User: Here is a target, a DUF4237 domain-containing protein from Bacilli: MKIGSKLFPKAVTKRAKGFEYLDNQLGSIKNKVKVNKYESAETVNAWWKKQGYEHPPYTPKTVVQEIKLLEETKFVRVYDGVDSGLYGGWVMRVEDIKGLTPLQIKEKFALPQLPKYIGEVTLPKGSTIRAGEVNPIFGSKGGGFQFDMMQQKIGEFKEIGKIIDWSGE

And here is the starting design, a 76-residue minibinder: MPLTHYDLFARAVEAALAGDFARVADYLADPRMYATESFLGFYRSFTPEDKAALRRELRRRGPHAREWLEYLRPYQ

Folding the sequences together gives this model.
Amino acid sequence: MKIGSKLFPKAVTKRAKGFEYLDNQLGSIKNKVKVNKYESAETVNAWWKKQGYEHPPYTPKTVVQEIKLLEETKFVRVYDGVDSGLYGGWVMRVEDIKGLTPLQIKEKFALPQLPKYIGEVTLPKGSTIRAGEVNPIFGSKGGGFQFDMMQQKIGEFKEIGKIIDWSGE
Amino acid sequence: MPLTHYDLFARAVEAALAGDFARVADYLADPRMYATESFLGFYRSFTPEDKAALRRELRRRGPHAREWLEYLRPYQ
Repeated sequence: MKIGSKLFPKAVTKRAKGFEYLDNQLGSIKNKVKVNKYESAETVNAWWKKQGYEHPPYTPKTVVQEIKLLEETKFVRVYDGVDSGLYGGWVMRVEDIKGLTPLQIKEKFALPQLPKYIGEVTLPKGSTIRAGEVNPIFGSKGGGFQFDMMQQKIGEFKEIGKIIDWSGE
Repeated sequence: MPLTHYDLFARAVEAALAGDFARVADYLADPRMYATESFLGFYRSFTPEDKAALRRELRRRGPHAREWLEYLRPYQ
């Protein structure tokens, strides 16, 4: 008879395997964040409705992750310069828009207007934000992974320029 | 303070990420836990092995847990 306790798979192995379900959405930042909690899109969309948002920002199918940044982290923001500007509470990762046209960005992130400009948003270590898949409203394709700053006034915003002139760097 | 659907949702997600499908089934079996598209979408992303593990645990529980088998069926 073998000593069986040392042959059992450790719970760490199973936890690491189970962790993959949402880690892939976090992608490049998965090792730079701590997930504080998981919420349904229903819960977070209801929160935004109470803030006065007309359209639910998250697809019903997403799990929304509330994350704490373990280090200073850079994001980008796109805006049209008319109805939206450099300063705003919604950001995305460079890799999620690099190489896309303004129209492709609009459709991926379900933006109400065609974006024209891009800015850099640097969030400090310790920031708490939400992440999840965009609601494919306005007839958009959707699928973008968005980060929302929960109406907090955080981060440093820096103009980059027009999206069509942007190299992805 | 009594658990809400929101607490059960978060705990079920955490249990699944830990690979503890017996605990997932316990949270889903709670009468306060209802099916959301968020959880069904999450389940859709499971490996076939993990989907089967959860279904197996749900079959071992009462009527509310077994109702989840119907909610999960389209996403297998």

How does it sit on the target?

Advisor: Mainly through two helices. On binder helix 1, Y6 rests on target T43, F9 lies against target Y38, E39, S40 and V63, and V13, E14 and L17 gather around target Y38. On binder helix 3, S38 touches target S40 and hydrogen-bonds to the target backbone at A41, P60 and T62, while F42 meets target Y21, L22 and V63. All structures and outcomes here are computed predictions, with none confirmed by experiment.

User: Take that as the working design. What does D50M do?

Advisor: It is predicted to diminish binding. D50, in binder helix 4, hydrogen-bonds to target Y21, a role methionine fills poorly. That may explain the drop, but the variant cannot be placed reliably.

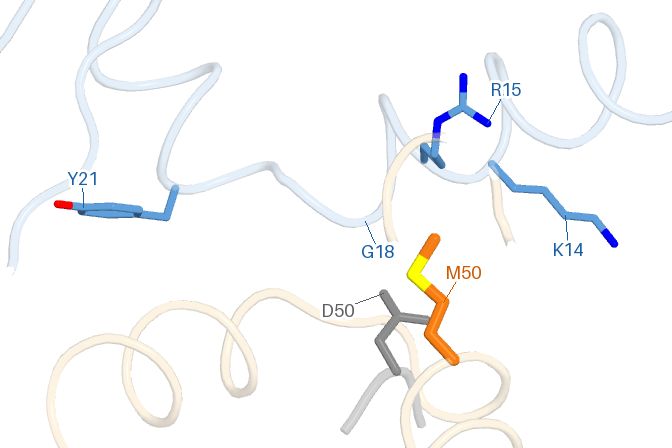
D50M is shown near target K14, R15, G18 and Y21, with the old side chain gray, the new one orange and target residues blue. The close-ups each come from a single predicted structure, whose polar contacts are dashed; only those that persist from model to model count as bonds in the text.

User: What about F9Q+V13F, in helix 1?

Advisor: The pair is expected to reduce affinity sharply. Glutamine removes the ring lying across target Y38 to S40, and phenylalanine adds bulk beside target Y38. The new contacts are uncertain, and either edit could be responsible.

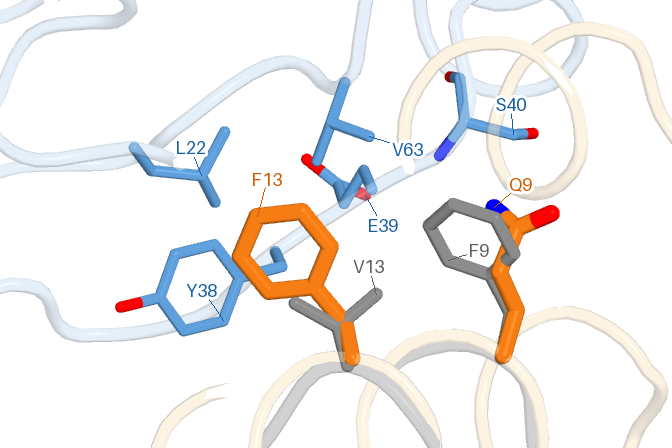
F9Q+V13F is laid onto the earlier pose, beside target L22, Y38, E39, S40 and V63.

User: And S38Y, in helix 3?

Advisor: This is a far poorer predicted binder. No dependable arrangement emerges, but serine sits close against the target backbone, where a tyrosine ring probably lacks room.

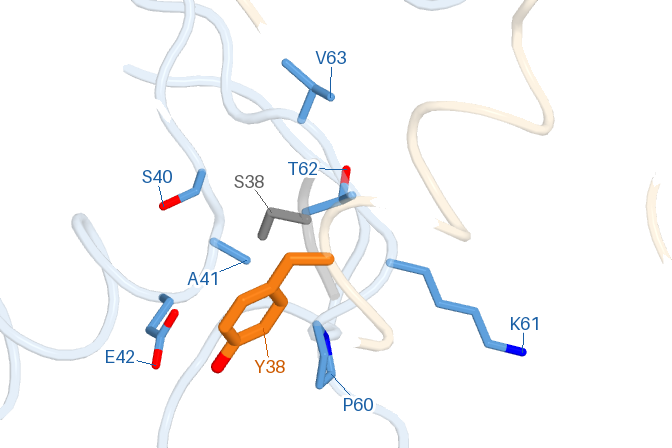
S38Y appears with target S40 to E42 and P60 to V63.

User: How does A16L fare?

Advisor: It is expected to reduce affinity. A16, in binder helix 1, only grazes target Y21, and the leucine variant has no trustworthy placement, so the contacts leave the cause open.

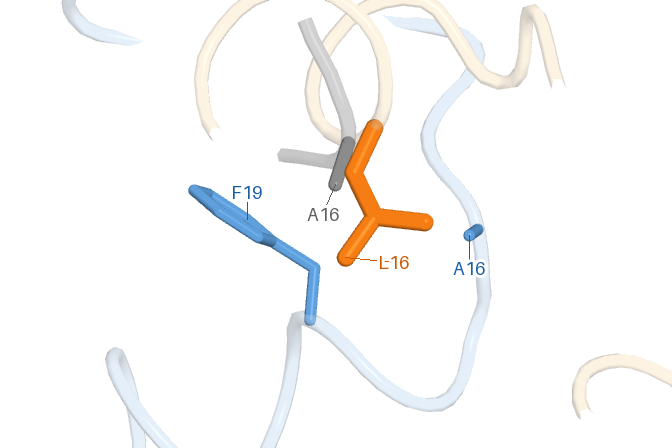
A16L is drawn with target A16 and F19.

User: What happens with A10S?

Advisor: It is predicted to boost binding greatly. The alanine in helix 1 hardly reaches target Y38, whereas serine rests against it and hydrogen-bonds to its backbone. A small hydroxyl seems well suited to meeting this strand. A10S joins the working design.

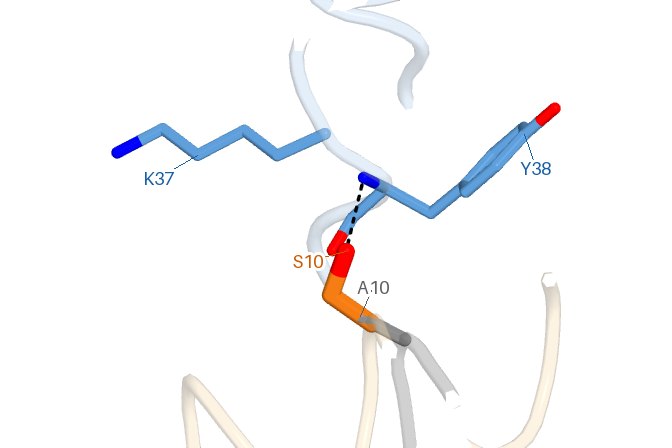
A10S is shown beside target K37 and Y38.

User: Suppose the next step is R44E.

Advisor: That is expected to enhance affinity. R44, in binder helix 3, puts a positive charge near target K61, while glutamate forms a salt bridge with that lysine. Relief from repulsion probably helps, and this step cannot separate it from the bridge's contribution. R44E is carried forward.

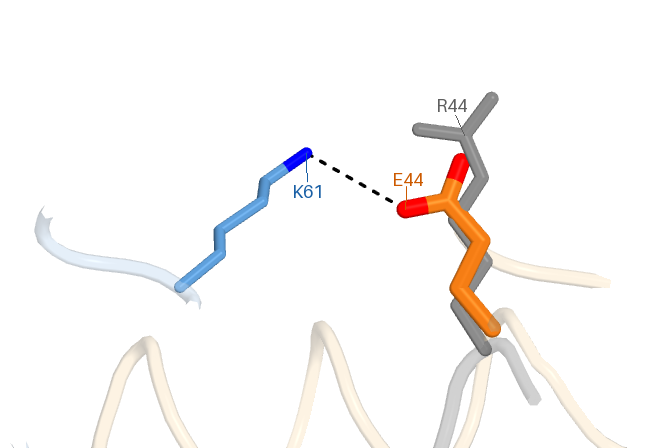
R44E appears with target K61.

User: What about Y6D+Y71K?

Advisor: Together they give a better predicted binder, and both enter the working design. Binder D6 keeps the contact with target T43 and adds a hydrogen bond to it. Position 71, in binder helix 5, has no consistent target contact before or after. Position 6 is the likelier contributor, though neither edit is tested alone.

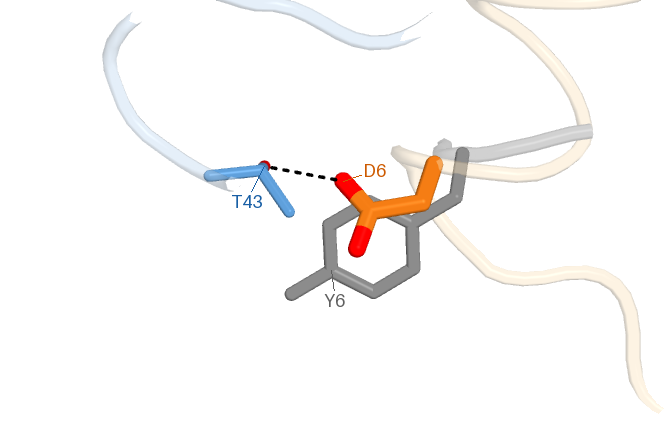
Y6D is drawn beside target T43.

User: And Y34Q+S45R?

Advisor: Predicted binding is about the same. The binder's loop residue 34 loses its hydrogen bond to target E42. In helix 3, where S45 only brushes target G18, arginine lies against target G18 and Y21 and makes a backbone hydrogen bond with that glycine. Binder F42 also leaves target L22. Gains and losses may cancel, and neither edit is kept.

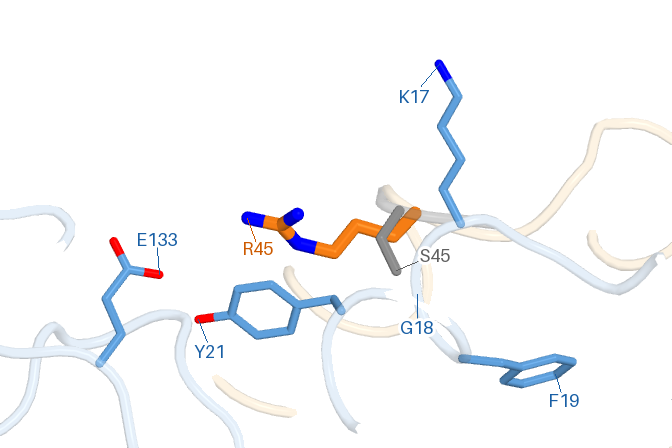
S45R is shown with target K17, G18, F19, Y21 and E133.

User: What does S38E do?

Advisor: It is predicted to diminish binding severely. Its contacts cannot be assigned with confidence, but a longer, charged side chain plausibly disrupts serine's hydrogen bonds to the target backbone.

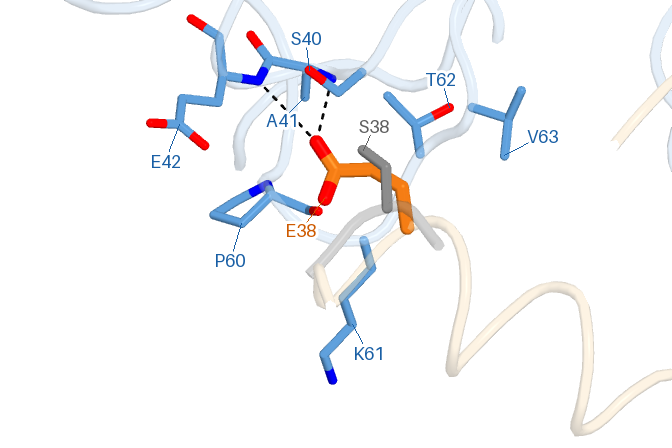
S38E appears among target S40 to E42 and P60 to V63.

User: How about S10R?

Advisor: The result is a far poorer predicted binder. Arginine leans on target K37, giving up serine's packing and backbone hydrogen bond at target Y38. This suggests that a polar group must sit at short reach here. Binder S10 stays.

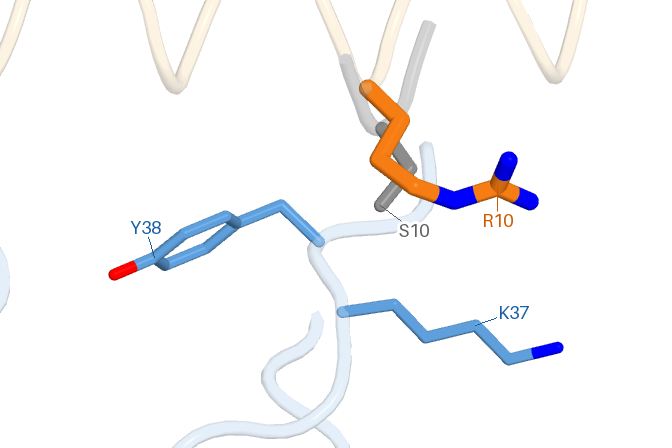
S10R is drawn with target K37 and Y38.

User: And D6E?

Advisor: Affinity is expected to hold roughly steady, so binder D6 remains. Glutamate still touches target T43 but loses the hydrogen bond, and binder E14 slips off target Y38. That hydrogen bond therefore looks dispensable.

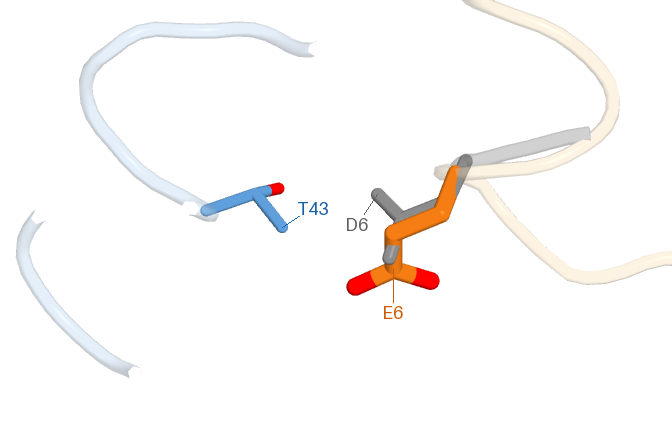
D6E is shown next to target T43.

User: What comes of F9E+Y34K?

Advisor: This step is expected to reduce affinity greatly. It puts a charge where binder F9 supplies nonpolar packing and removes the tyrosine that bonds to target E42, leaving no reliable bound model. Both pairs that replace F9 fare badly, while the pair containing Y34Q is tolerated, which points toward F9 without isolating it.

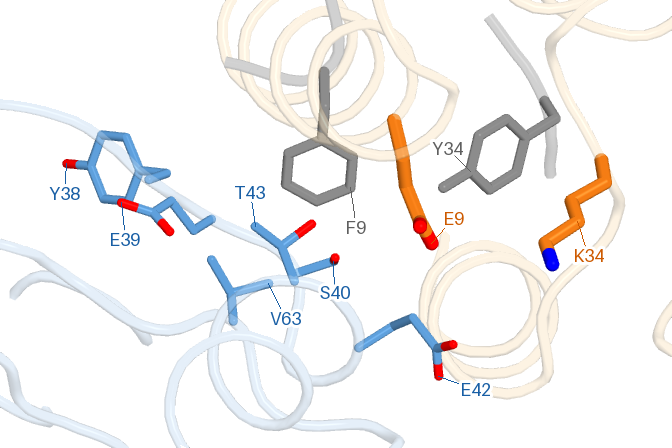
F9E+Y34K appears with target Y38, E39, S40, E42, T43 and V63.

User: What about L17Y+S38Q?

Advisor: The pair is predicted to diminish binding steeply. Binder L17 touches target F19, L22 and Y38; tyrosine keeps F19, lies against target R15 and hydrogen-bonds to target R15 and D23. Binder Q38 still bonds to the target backbone at P60, but no longer at A41 or T62. Binder T36 and E37 lose their packing on target S40 and P60, and the salt bridge to target K61 breaks. Glutamine may be displacing helix 3, though L17Y could contribute to the drop.

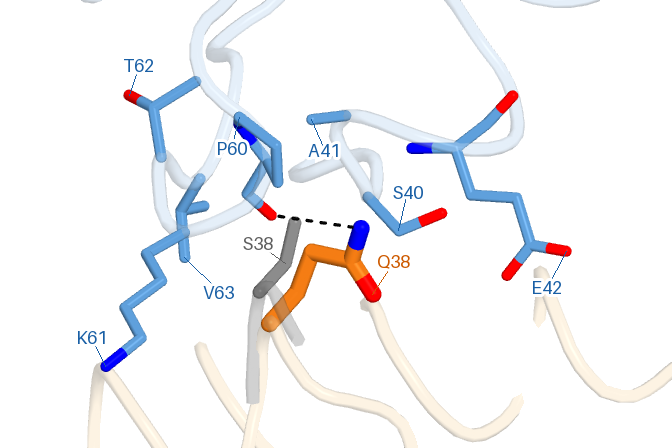
S38Q is drawn among target S40 to E42 and P60 to V63.

User: And A18S+E44D?

Advisor: Expected affinity is essentially unchanged, and neither edit is adopted. Position 18, in binder helix 1, makes no lasting target contact either way. The shorter aspartate loses the salt bridge to target K61, suggesting that R44E helps mainly by removing a positive charge.

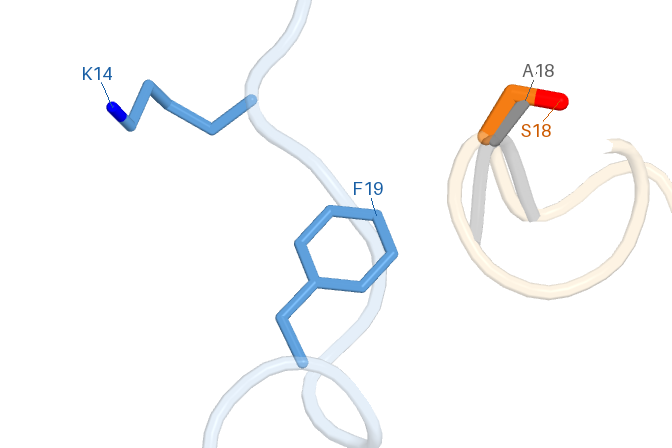
A18S is shown with target K14 and F19.

User: How does L17S do?

Advisor: It is a comparable predicted binder. Serine keeps contact with target F19 but loses target L22 and Y38, so leucine's extra packing apparently adds little. The working design keeps L17.

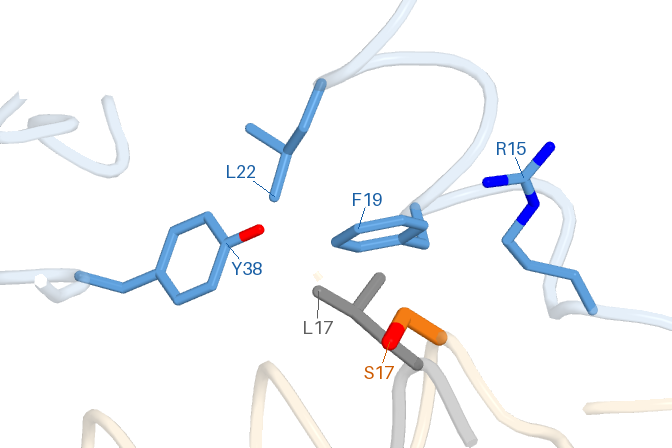
L17S appears beside target R15, F19, L22 and Y38.

User: What about E14K?

Advisor: Predicted binding stays about level. Lysine rests on target Y38 as glutamate does and adds a hydrogen bond to the backbone of target N36. Either charge seems acceptable here, and binder E14 stays.

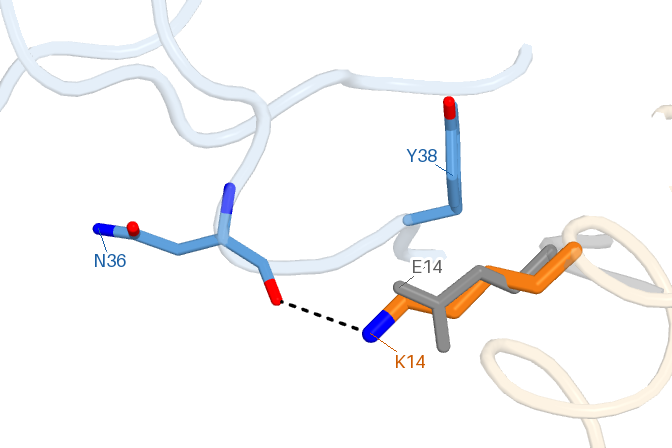
E14K is drawn with target N36 and Y38.

User: And S38D?

Advisor: It is expected to reduce affinity heavily. Aspartate hydrogen-bonds to target S40 and the backbone of target A41, and keeps the backbone-to-backbone bond with target P60. However, serine's side-chain bonds to target P60 and T62 are gone. Binder F21 gains contact with target F19, but binder T36 leaves target S40 and the salt bridge to target K61 disappears. Even a short carboxylate probably suits this site poorly, since it cannot donate hydrogen bonds to backbone carbonyls. The edit is not kept.

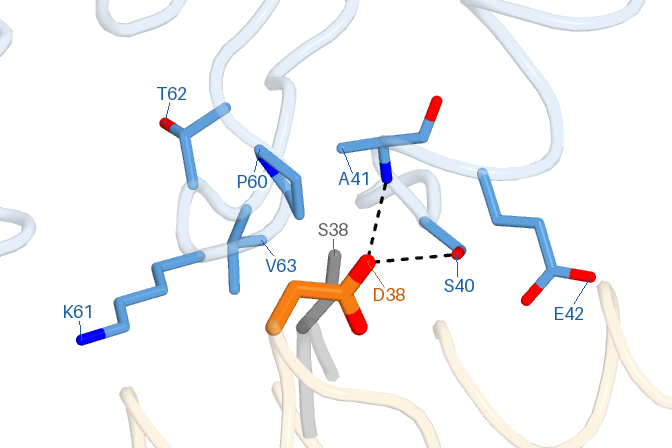
S38D is shown among target S40 to E42 and P60 to V63.

User: Which design comes out best overall?

Advisor: The working design with Y6D+A10S+R44E+Y71K, a far better predicted binder than the start: MPLTHDDLFSRAVEAALAGDFARVADYLADPRMYATESFLGFYESFTPEDKAALRRELRRRGPHAREWLEKLRPYQ

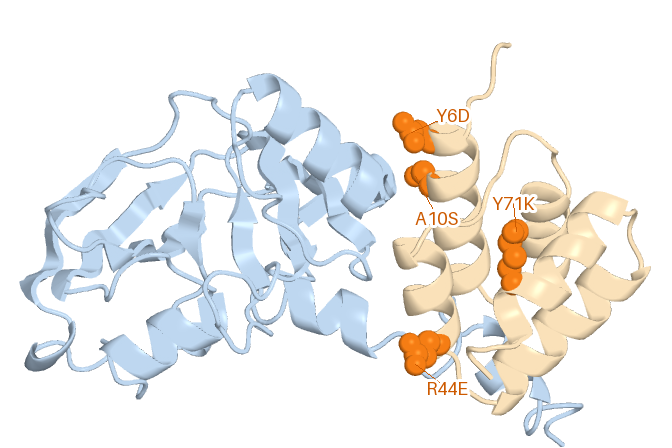
The final complex shows the target in pale blue, the binder in pale orange and the side chains that differ from the start as orange spheres.

User: So what does this target want from a binder?

Advisor: The predictions favor serine at binder positions 10 and 38, where a small hydroxyl can reach the target backbone: at Y38 for the former, and at A41, P60 and T62 for the latter. They also favor keeping binder F9 as an aromatic surface against target Y38 to S40 and V63, though that evidence comes from paired edits. Near target K61, binder position 44 does better with an acidic side chain than with arginine. Either acid serves at binder position 6, facing target T43, and positions 14 and 17 allow some variety.

On the binder, the predictions argue against larger or charged residues at 38, arginine at 10, leucine at 16, methionine in place of D50 and, less certainly, polar replacements for F9. Extra contacts alone do not ensure better predicted binding; close hydrogen bonds to the target backbone appear to matter most.